Scientist: The target is a STAS domain-containing protein: MGNVANWQREKRLNIPGAALQVAEREHAVVLTVTGEAGLAGLWKSLEPFIETGKKGFVIDLGQMRYLNSTSIAAILTARNRATAHGCRLVVANLTDSIRSVFRILKLERLFDLELGLDAAVQALR

The starting nanobody, numbered sequentially along its chain, is: EVQLVESGGGLVQPGGSLRLSCAASGGFSNSDIFGWFRQAPGKEREFVAAILVVIGYPAYADSVKGRFTISADNSKNTAYLQMNSLKPEDTAVYYCAKLRFGPLTDWGQGTLVTVSS

The predicted pose of the binder on its target:
């Protein structure tokens, strides 16, 4: 289960509610989203790990039944900024409904939409 | 709650241009995704273009990329599809759609585009 203690190091931001759980793995950081509020400020959640040298991030969406466009935009923004910092961001455990929206938006060009969590971690190796 | 009204369709010669409009009576939200779809006679409805309004991110079907441009004007609560270099294969009823949740989509009534000499 993820540890949200890292949120307390962000001096200028209110920590979102418990809608995001973080687990560090050997070569990747897994961010498990438990609600759309956890995607607000997603980039800010990644920055401390990038500063410590982490290069790979998994956004686990397995607990999400839908995403609105603001949430999808947050994922895109975080992916683009991560790429600009030499990092990789992947998504995992998409439900069929979320996958369909991603396909409409042609996001399969940016993300592999079929990854389970273990495969997503391995893809970052 | 939201009504979508397409306009701008008509008859145009191959190589011509049209601009379709989709007026959203409930207004635009930063959370909105707008899409254009089309249906030719005897075919299934197919994706044409979509825009993630909050950041202006567009997506296009391969068959229209480079020829069509999707945009949105929040001050007019309207999404647009600029269609250039039109081909007879583009003949279809064009539908504006608002994507809110996974399988849910709000649809307009459609506007006919006919490309023929």

All structures and effects on binding here are computed predictions rather than measurements.

What comes of L99→I, F101→Q and P103→G in the binder's CDR3 loop?

Colleague: The modelled interaction gets much stronger, and this becomes the running best. The starting nanobody has no reliable placement on the target. Now its I99 rests against target I104, and its Q101 lies along target Y66, L67 and N68. G103 makes no lasting contact, though replacing proline with glycine may free the loop to settle. The edits arrive together, so none can take sole credit.

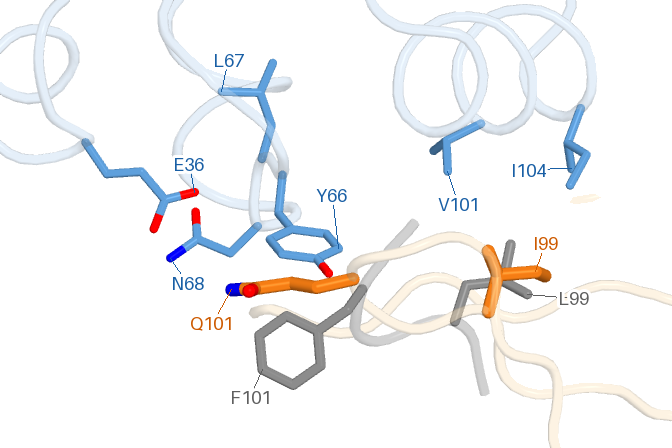
Binder edits F101→Q and L99→I near target Y66, L67, N68 and I104, with old side chains gray, new ones orange and target residues blue. Each close-up shows one of several predicted models, with close polar atoms joined by dashes; the text follows the consensus of the predictions, so the two can differ.

Scientist: Staying in that loop, what about I99→L, R100→M and Q101→F?

Colleague: Predicted affinity is far lower, so the edits are dropped. Binder R100 only grazes target V101 in the running best, whereas I99 and Q101 fit closely against the target. With all three replaced, no dependable binding arrangement emerges, even though G103 remains.

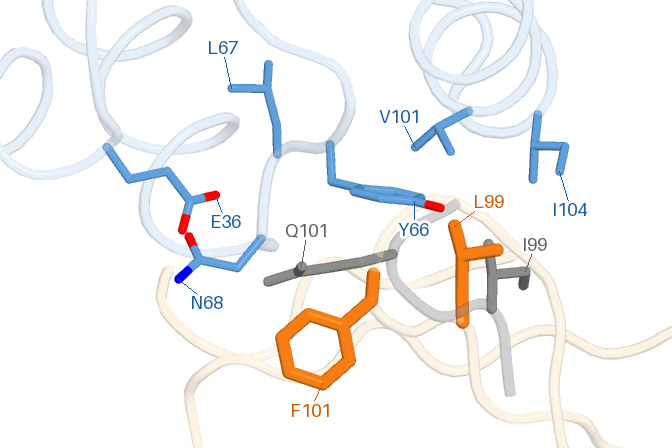
Binder edits Q101→F and I99→L beside target Y66, N68 and I104.

Scientist: And V54→I in CDR2, with R100→Y in CDR3?

Colleague: The predicted effect is positive, and both edits are carried forward. Binder V54 only brushes target S69, T70 and A73, while isoleucine, one carbon larger, packs against T70. Binder Y100 touches target V101 as lightly as the arginine does. The added packing is a plausible reason, but removing a positive charge could also matter.

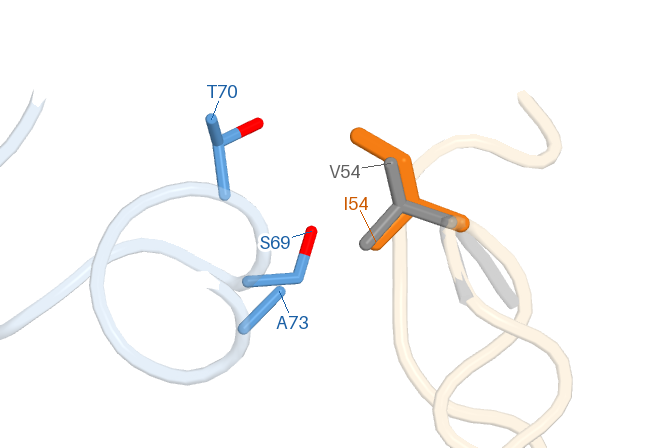
Binder edit V54→I beside target S69, T70 and A73.

Scientist: What happens with I99→L, Q101→F and G103→P, which restore the starting residues there?

Colleague: The modelled interaction gets much weaker, and the running best stands. The binder has no clear placement once I99, against target I104, and Q101, against target Y66 to N68, are replaced along with the lightly touching glycine. Every variant so far with both L99 and F101 behaves this way, which suggests that at least one fits poorly.

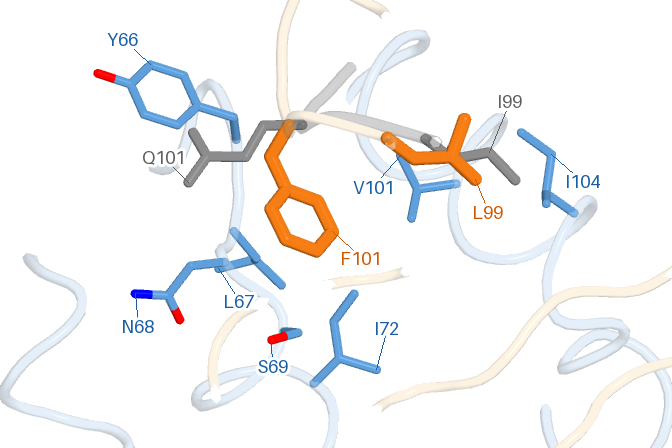
Binder edits Q101→F and I99→L with target Y66, L67, N68 and I104.

Scientist: How about Y57→L in CDR2 and G103→H in CDR3?

Colleague: That pair has a large negative predicted effect and is not kept. Binder Y57 lies against target L76 and L107, both helix residues, while G103 skims target S100 and V101. The variant cannot be placed with confidence. Leucine may lack the ring's reach, or histidine may crowd the loop.

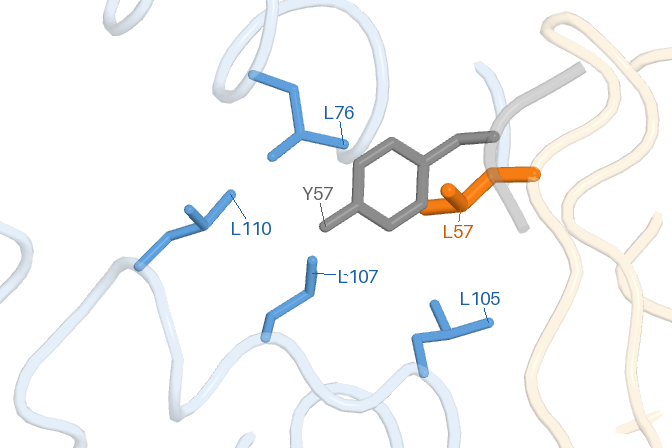
Binder edit Y57→L among target L76, L105, L107 and L110.

Scientist: What do D32→E in CDR1 and L52→V in CDR2 do?

Colleague: They lower predicted affinity sharply, so the running best is unchanged. Binder D32 hardly reaches target S69, but L52 sits snugly against target S69, I72 and A73. No convincing complex forms after the edits. Valine is shorter and branches nearer the backbone, so it may leave that helix uncovered, though the longer glutamate could contribute.

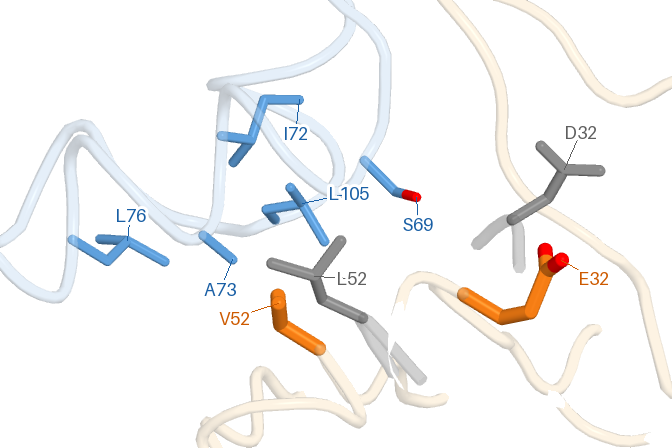
Binder edits L52→V and D32→E near target S69, I72 and A73.

Scientist: What about S31→Y in CDR1 with T105→K in CDR3?

Colleague: Predicted affinity is higher, making this the running best. Binder Y31 keeps the serine's backbone hydrogen bond to target S69. Binder K105 just reaches target I104, where threonine has no stable contact. Meanwhile binder Q101 loses its packing against target L67 and N68, retaining Y66. These contacts don't readily explain the gain.

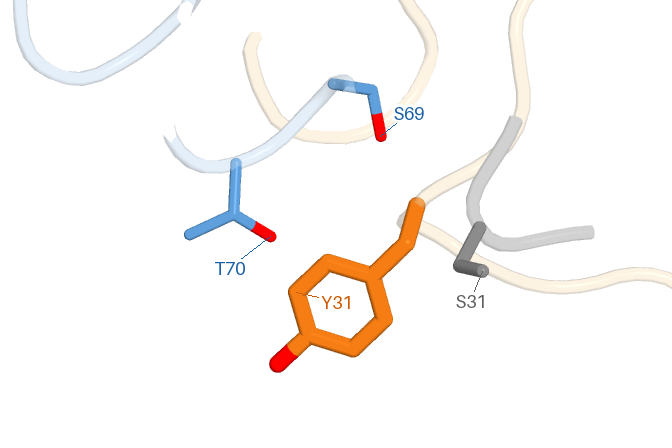
Binder edit S31→Y next to target S69 and T70.

Scientist: Suppose each CDR gets an edit: D32→S, Y57→L and G103→F?

Colleague: The modelled interaction weakens greatly, and none is retained. In the running best, binder Y57 covers target L76, L107 and L110, while binder D32 and G103 make only glancing contacts. The variant has no settled position. Both rounds with leucine at binder position 57 also put a bulky residue at 103, so lost packing and loop crowding remain entangled.

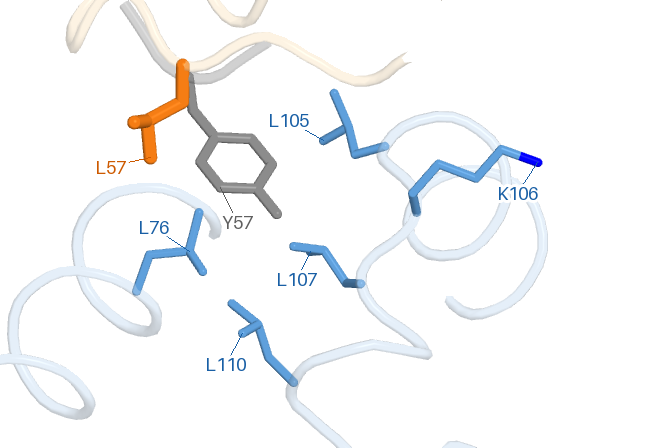
Binder edit Y57→L near target L76, L107 and L110, with the variant laid onto the earlier design's pose.

Scientist: And Y57→G together with G102→N in CDR3?

Colleague: The predicted effect is strongly negative, leaving the running best in place. Glycine removes the ring that covers the target's leucines. Binder G102 makes a backbone hydrogen bond to target S97, and an asparagine side chain might hinder that close approach. Either edit could explain why the binder no longer docks reliably.

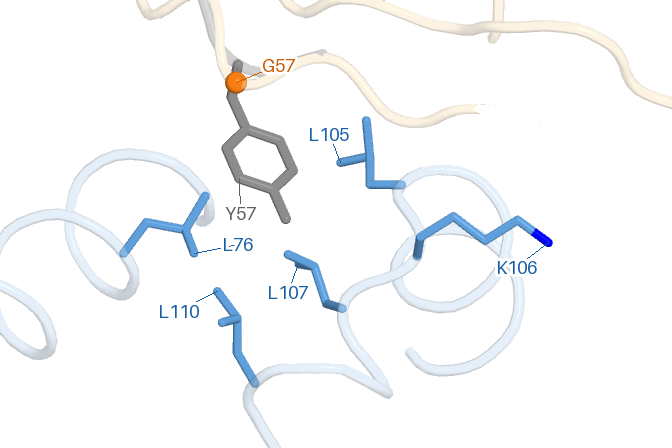
Binder edit Y57→G overlaid on the earlier design's pose, by target L76, L107 and L110.

Scientist: How does the design fare with I33→W in CDR1, A50→G in CDR2 and G102→N?

Colleague: Its predicted affinity is much lower, and the edits are discarded. Binder I33 nestles against target S69 and L105, A50 lightly touches target I104 and L105, and G102 bonds to target S97. Afterwards the placement is too uncertain to read contacts from. Tryptophan may be too large for the isoleucine's space, but this round doesn't isolate it.

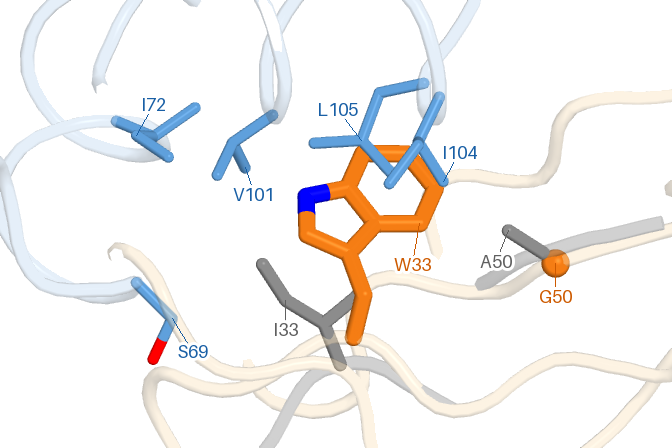
Binder edits I33→W and A50→G on the earlier design's pose, near target S69, I104 and L105.

Scientist: What follows from F28→I and F34→I, both in CDR1?

Colleague: Predicted affinity is essentially unchanged, and the running best keeps its phenylalanines. Neither position has a persistent contact with the target before or after, which probably explains why smaller hydrophobic residues are tolerated.

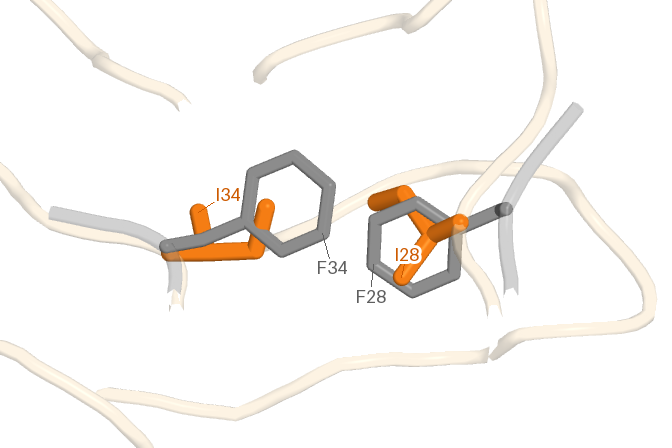
Binder edits F28→I and F34→I, with no target residue close enough to draw.

Scientist: What about L52→N, Y57→L and G102→L?

Colleague: The modelled interaction becomes far weaker, so these are set aside. Binder L52 packs against target S69, I72, A73 and L105, a largely nonpolar surface that probably suits asparagine poorly. The other edits remove the ring over the target's leucines and add bulk where the binder's backbone meets target S97. No trustworthy pose remains to separate those causes.

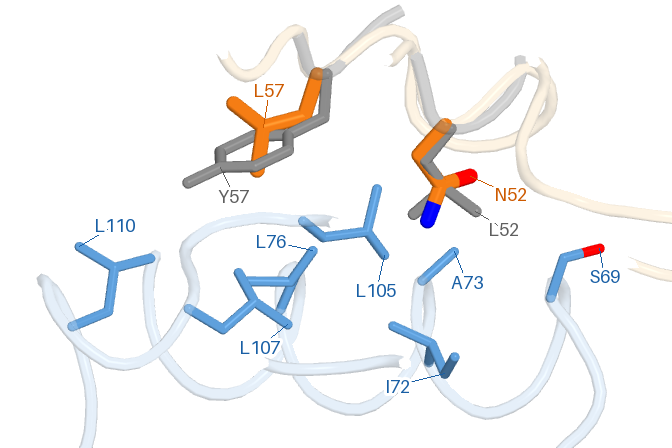
Binder edits Y57→L and L52→N superimposed on the earlier design's pose, with target I72, A73, L76 and L107.

Scientist: And F34→I paired with P58→T in CDR2?

Colleague: The predicted effect is about neutral, and the running best stays. Neither position engages the target steadily, with the old residue or the new. Neighbouring binder Y57 gains a hydrogen bond to the backbone of target L105, but that brings no evident overall benefit.

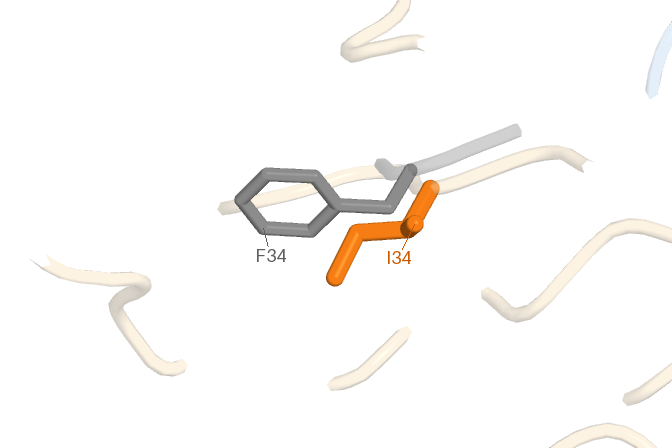
Binder edit F34→I, with no target residue near enough to show.

Scientist: Where do Y31→L in CDR1, plus I51→V and A59→M in CDR2, lead?

Colleague: To much lower predicted affinity, so they aren't adopted. Binder position 31 loses its backbone hydrogen bond to target S69, and 51 its faint touch on target L105. Binder A59 packs against target L105 and K106, whereas methionine keeps only L105. Elsewhere, binder Q101 gains a hydrogen bond to the backbone of target L67, and binder L104 meets target I104. However, binder I55 loses its packing on target L76, as does Y57 on target L107. Those losses may outweigh the gains.

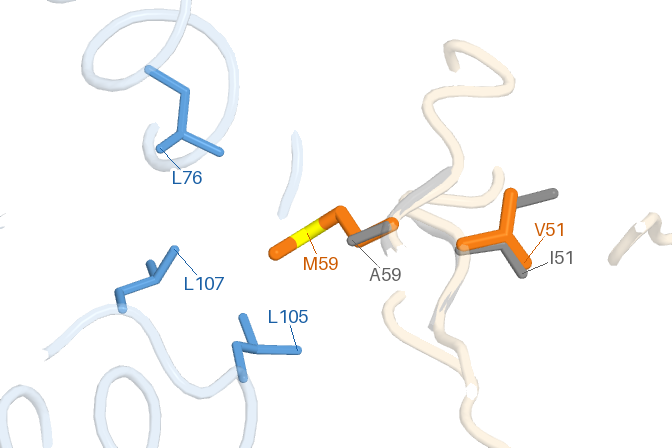
Binder edits A59→M and I51→V near target L76, L105 and L107, with the old binder laid onto the new pose.

Scientist: What is the result of Y31→H, I54→S and A59→V?

Colleague: A large negative predicted effect, and the running best holds. Locally, the contacts look richer. Binder H31 hydrogen bonds to target N68 and T70, with a backbone bond to S69. Binder I54 only grazes the target in the running best, but S54 bonds to target S69 and packs against it and T70. V59 preserves the alanine's contacts, and binder Q101 adds contacts with target L67, S97 and I98. Yet binder I55 and Y57 again lose their packing against target L76 and L107, respectively. Polar bonds must compete with water, so they may be poor compensation for that hydrophobic contact.

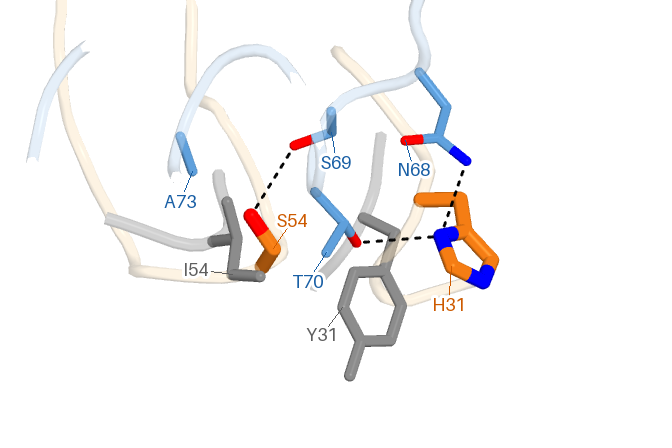
Binder edits Y31→H and I54→S beside target N68, S69, T70 and A73.

Scientist: How do L52→F and A59→K in CDR2 turn out?

Colleague: The modelled interaction is much weaker, and neither edit survives. Binder L52 and A59 both lie against target L105, and with larger residues there the binder finds no clear seat. Phenylalanine may overfill the space by target I72 and A73, while lysine would bring a positive charge near target K106.

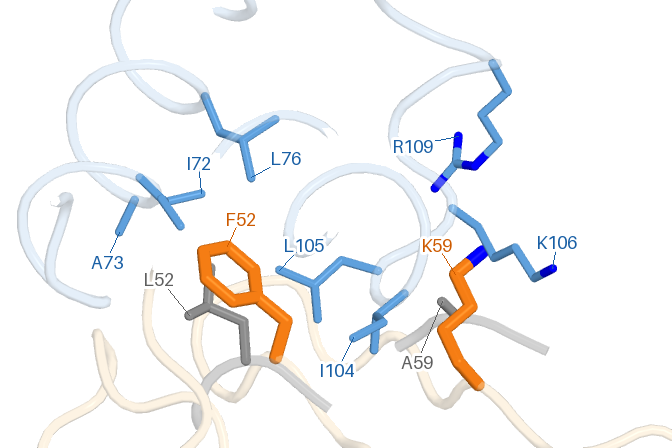
Binder edits L52→F and A59→K near target I72, A73, L105 and K106.

Scientist: And Y57→V, Q101→A and G102→N?

Colleague: Predicted affinity falls steeply, so the running best remains. These edits alter the binder's cover over target L76, L107 and L110, its contact with target Y66, and the glycine that bonds to target S97. The resulting pose is uncertain. Shorter side chains at 57 and 101 may leave gaps, though asparagine could share the blame.

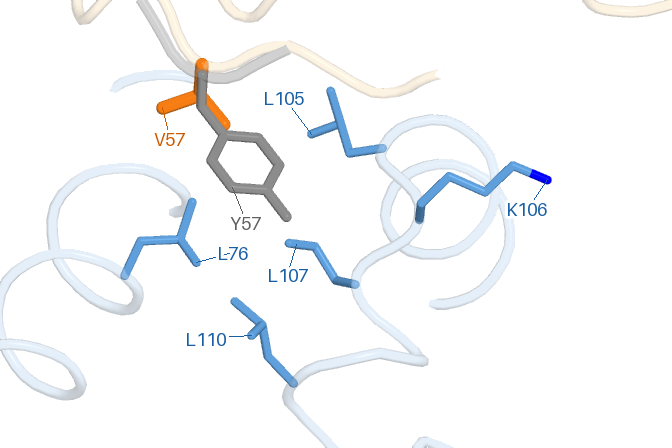
Binder edit Y57→V placed on the earlier design's pose, beside target L76, L107 and L110.

Scientist: Which design is best overall?

Colleague: The one from the seventh round, carrying S31→Y, V54→I, L99→I, R100→Y, F101→Q, P103→G and T105→K. Its predicted affinity is far higher than the starting design's, though confidence in the modelled interface is only moderate.

Its sequence is: EVQLVESGGGLVQPGGSLRLSCAASGGFSNYDIFGWFRQAPGKEREFVAAILVIIGYPAYADSVKGRFTISADNSKNTAYLQMNSLKPEDTAVYYCAKIYQGGLKDWGQGTLVTVSS

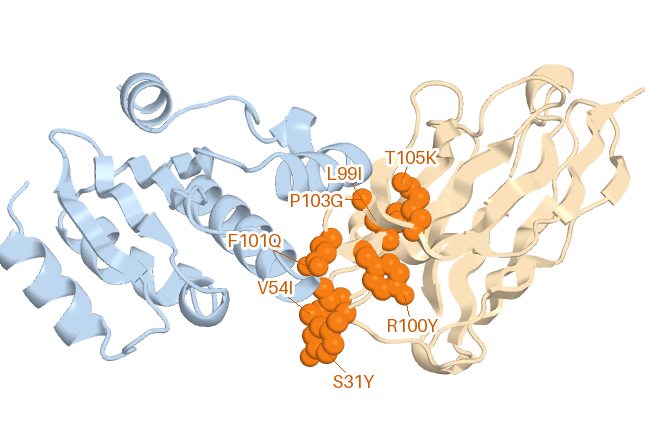
The whole final complex, with the target pale blue, the binder pale orange and side chains that differ from the start as orange spheres.

Scientist: So what does this target want from a binder?

Colleague: The predictions favor well-fitted hydrophobic cover over its helices. Binder I33 and L52 meet target S69 and L105, binder I55 covers target A73 and L76, and aromatic Y57 spans target L76, L107 and L110. Small binder A59 fits against target L105 and K106. In CDR3, the favored combination is I99 against target I104, polar Q101 against target Y66, and glycines at 102 and 103. Binder Y31 and G102 supply backbone hydrogen bonds to target S69 and S97, respectively.

The framework also takes part, although no round tests it. Binder F47 rests on target K106, and binder D62 forms a salt bridge with target R109, which also has the like charge of binder K65 nearby.

The predictions disfavor combinations that shrink binder Y57, replace L52, enlarge I33, A59 or those glycines, restore L99 with F101, or trade packing on the target's leucines for polar contacts. Binder positions 28, 34 and 58 tolerate the edits tried. Since every round combines edits, these preferences for individual residues remain inferences.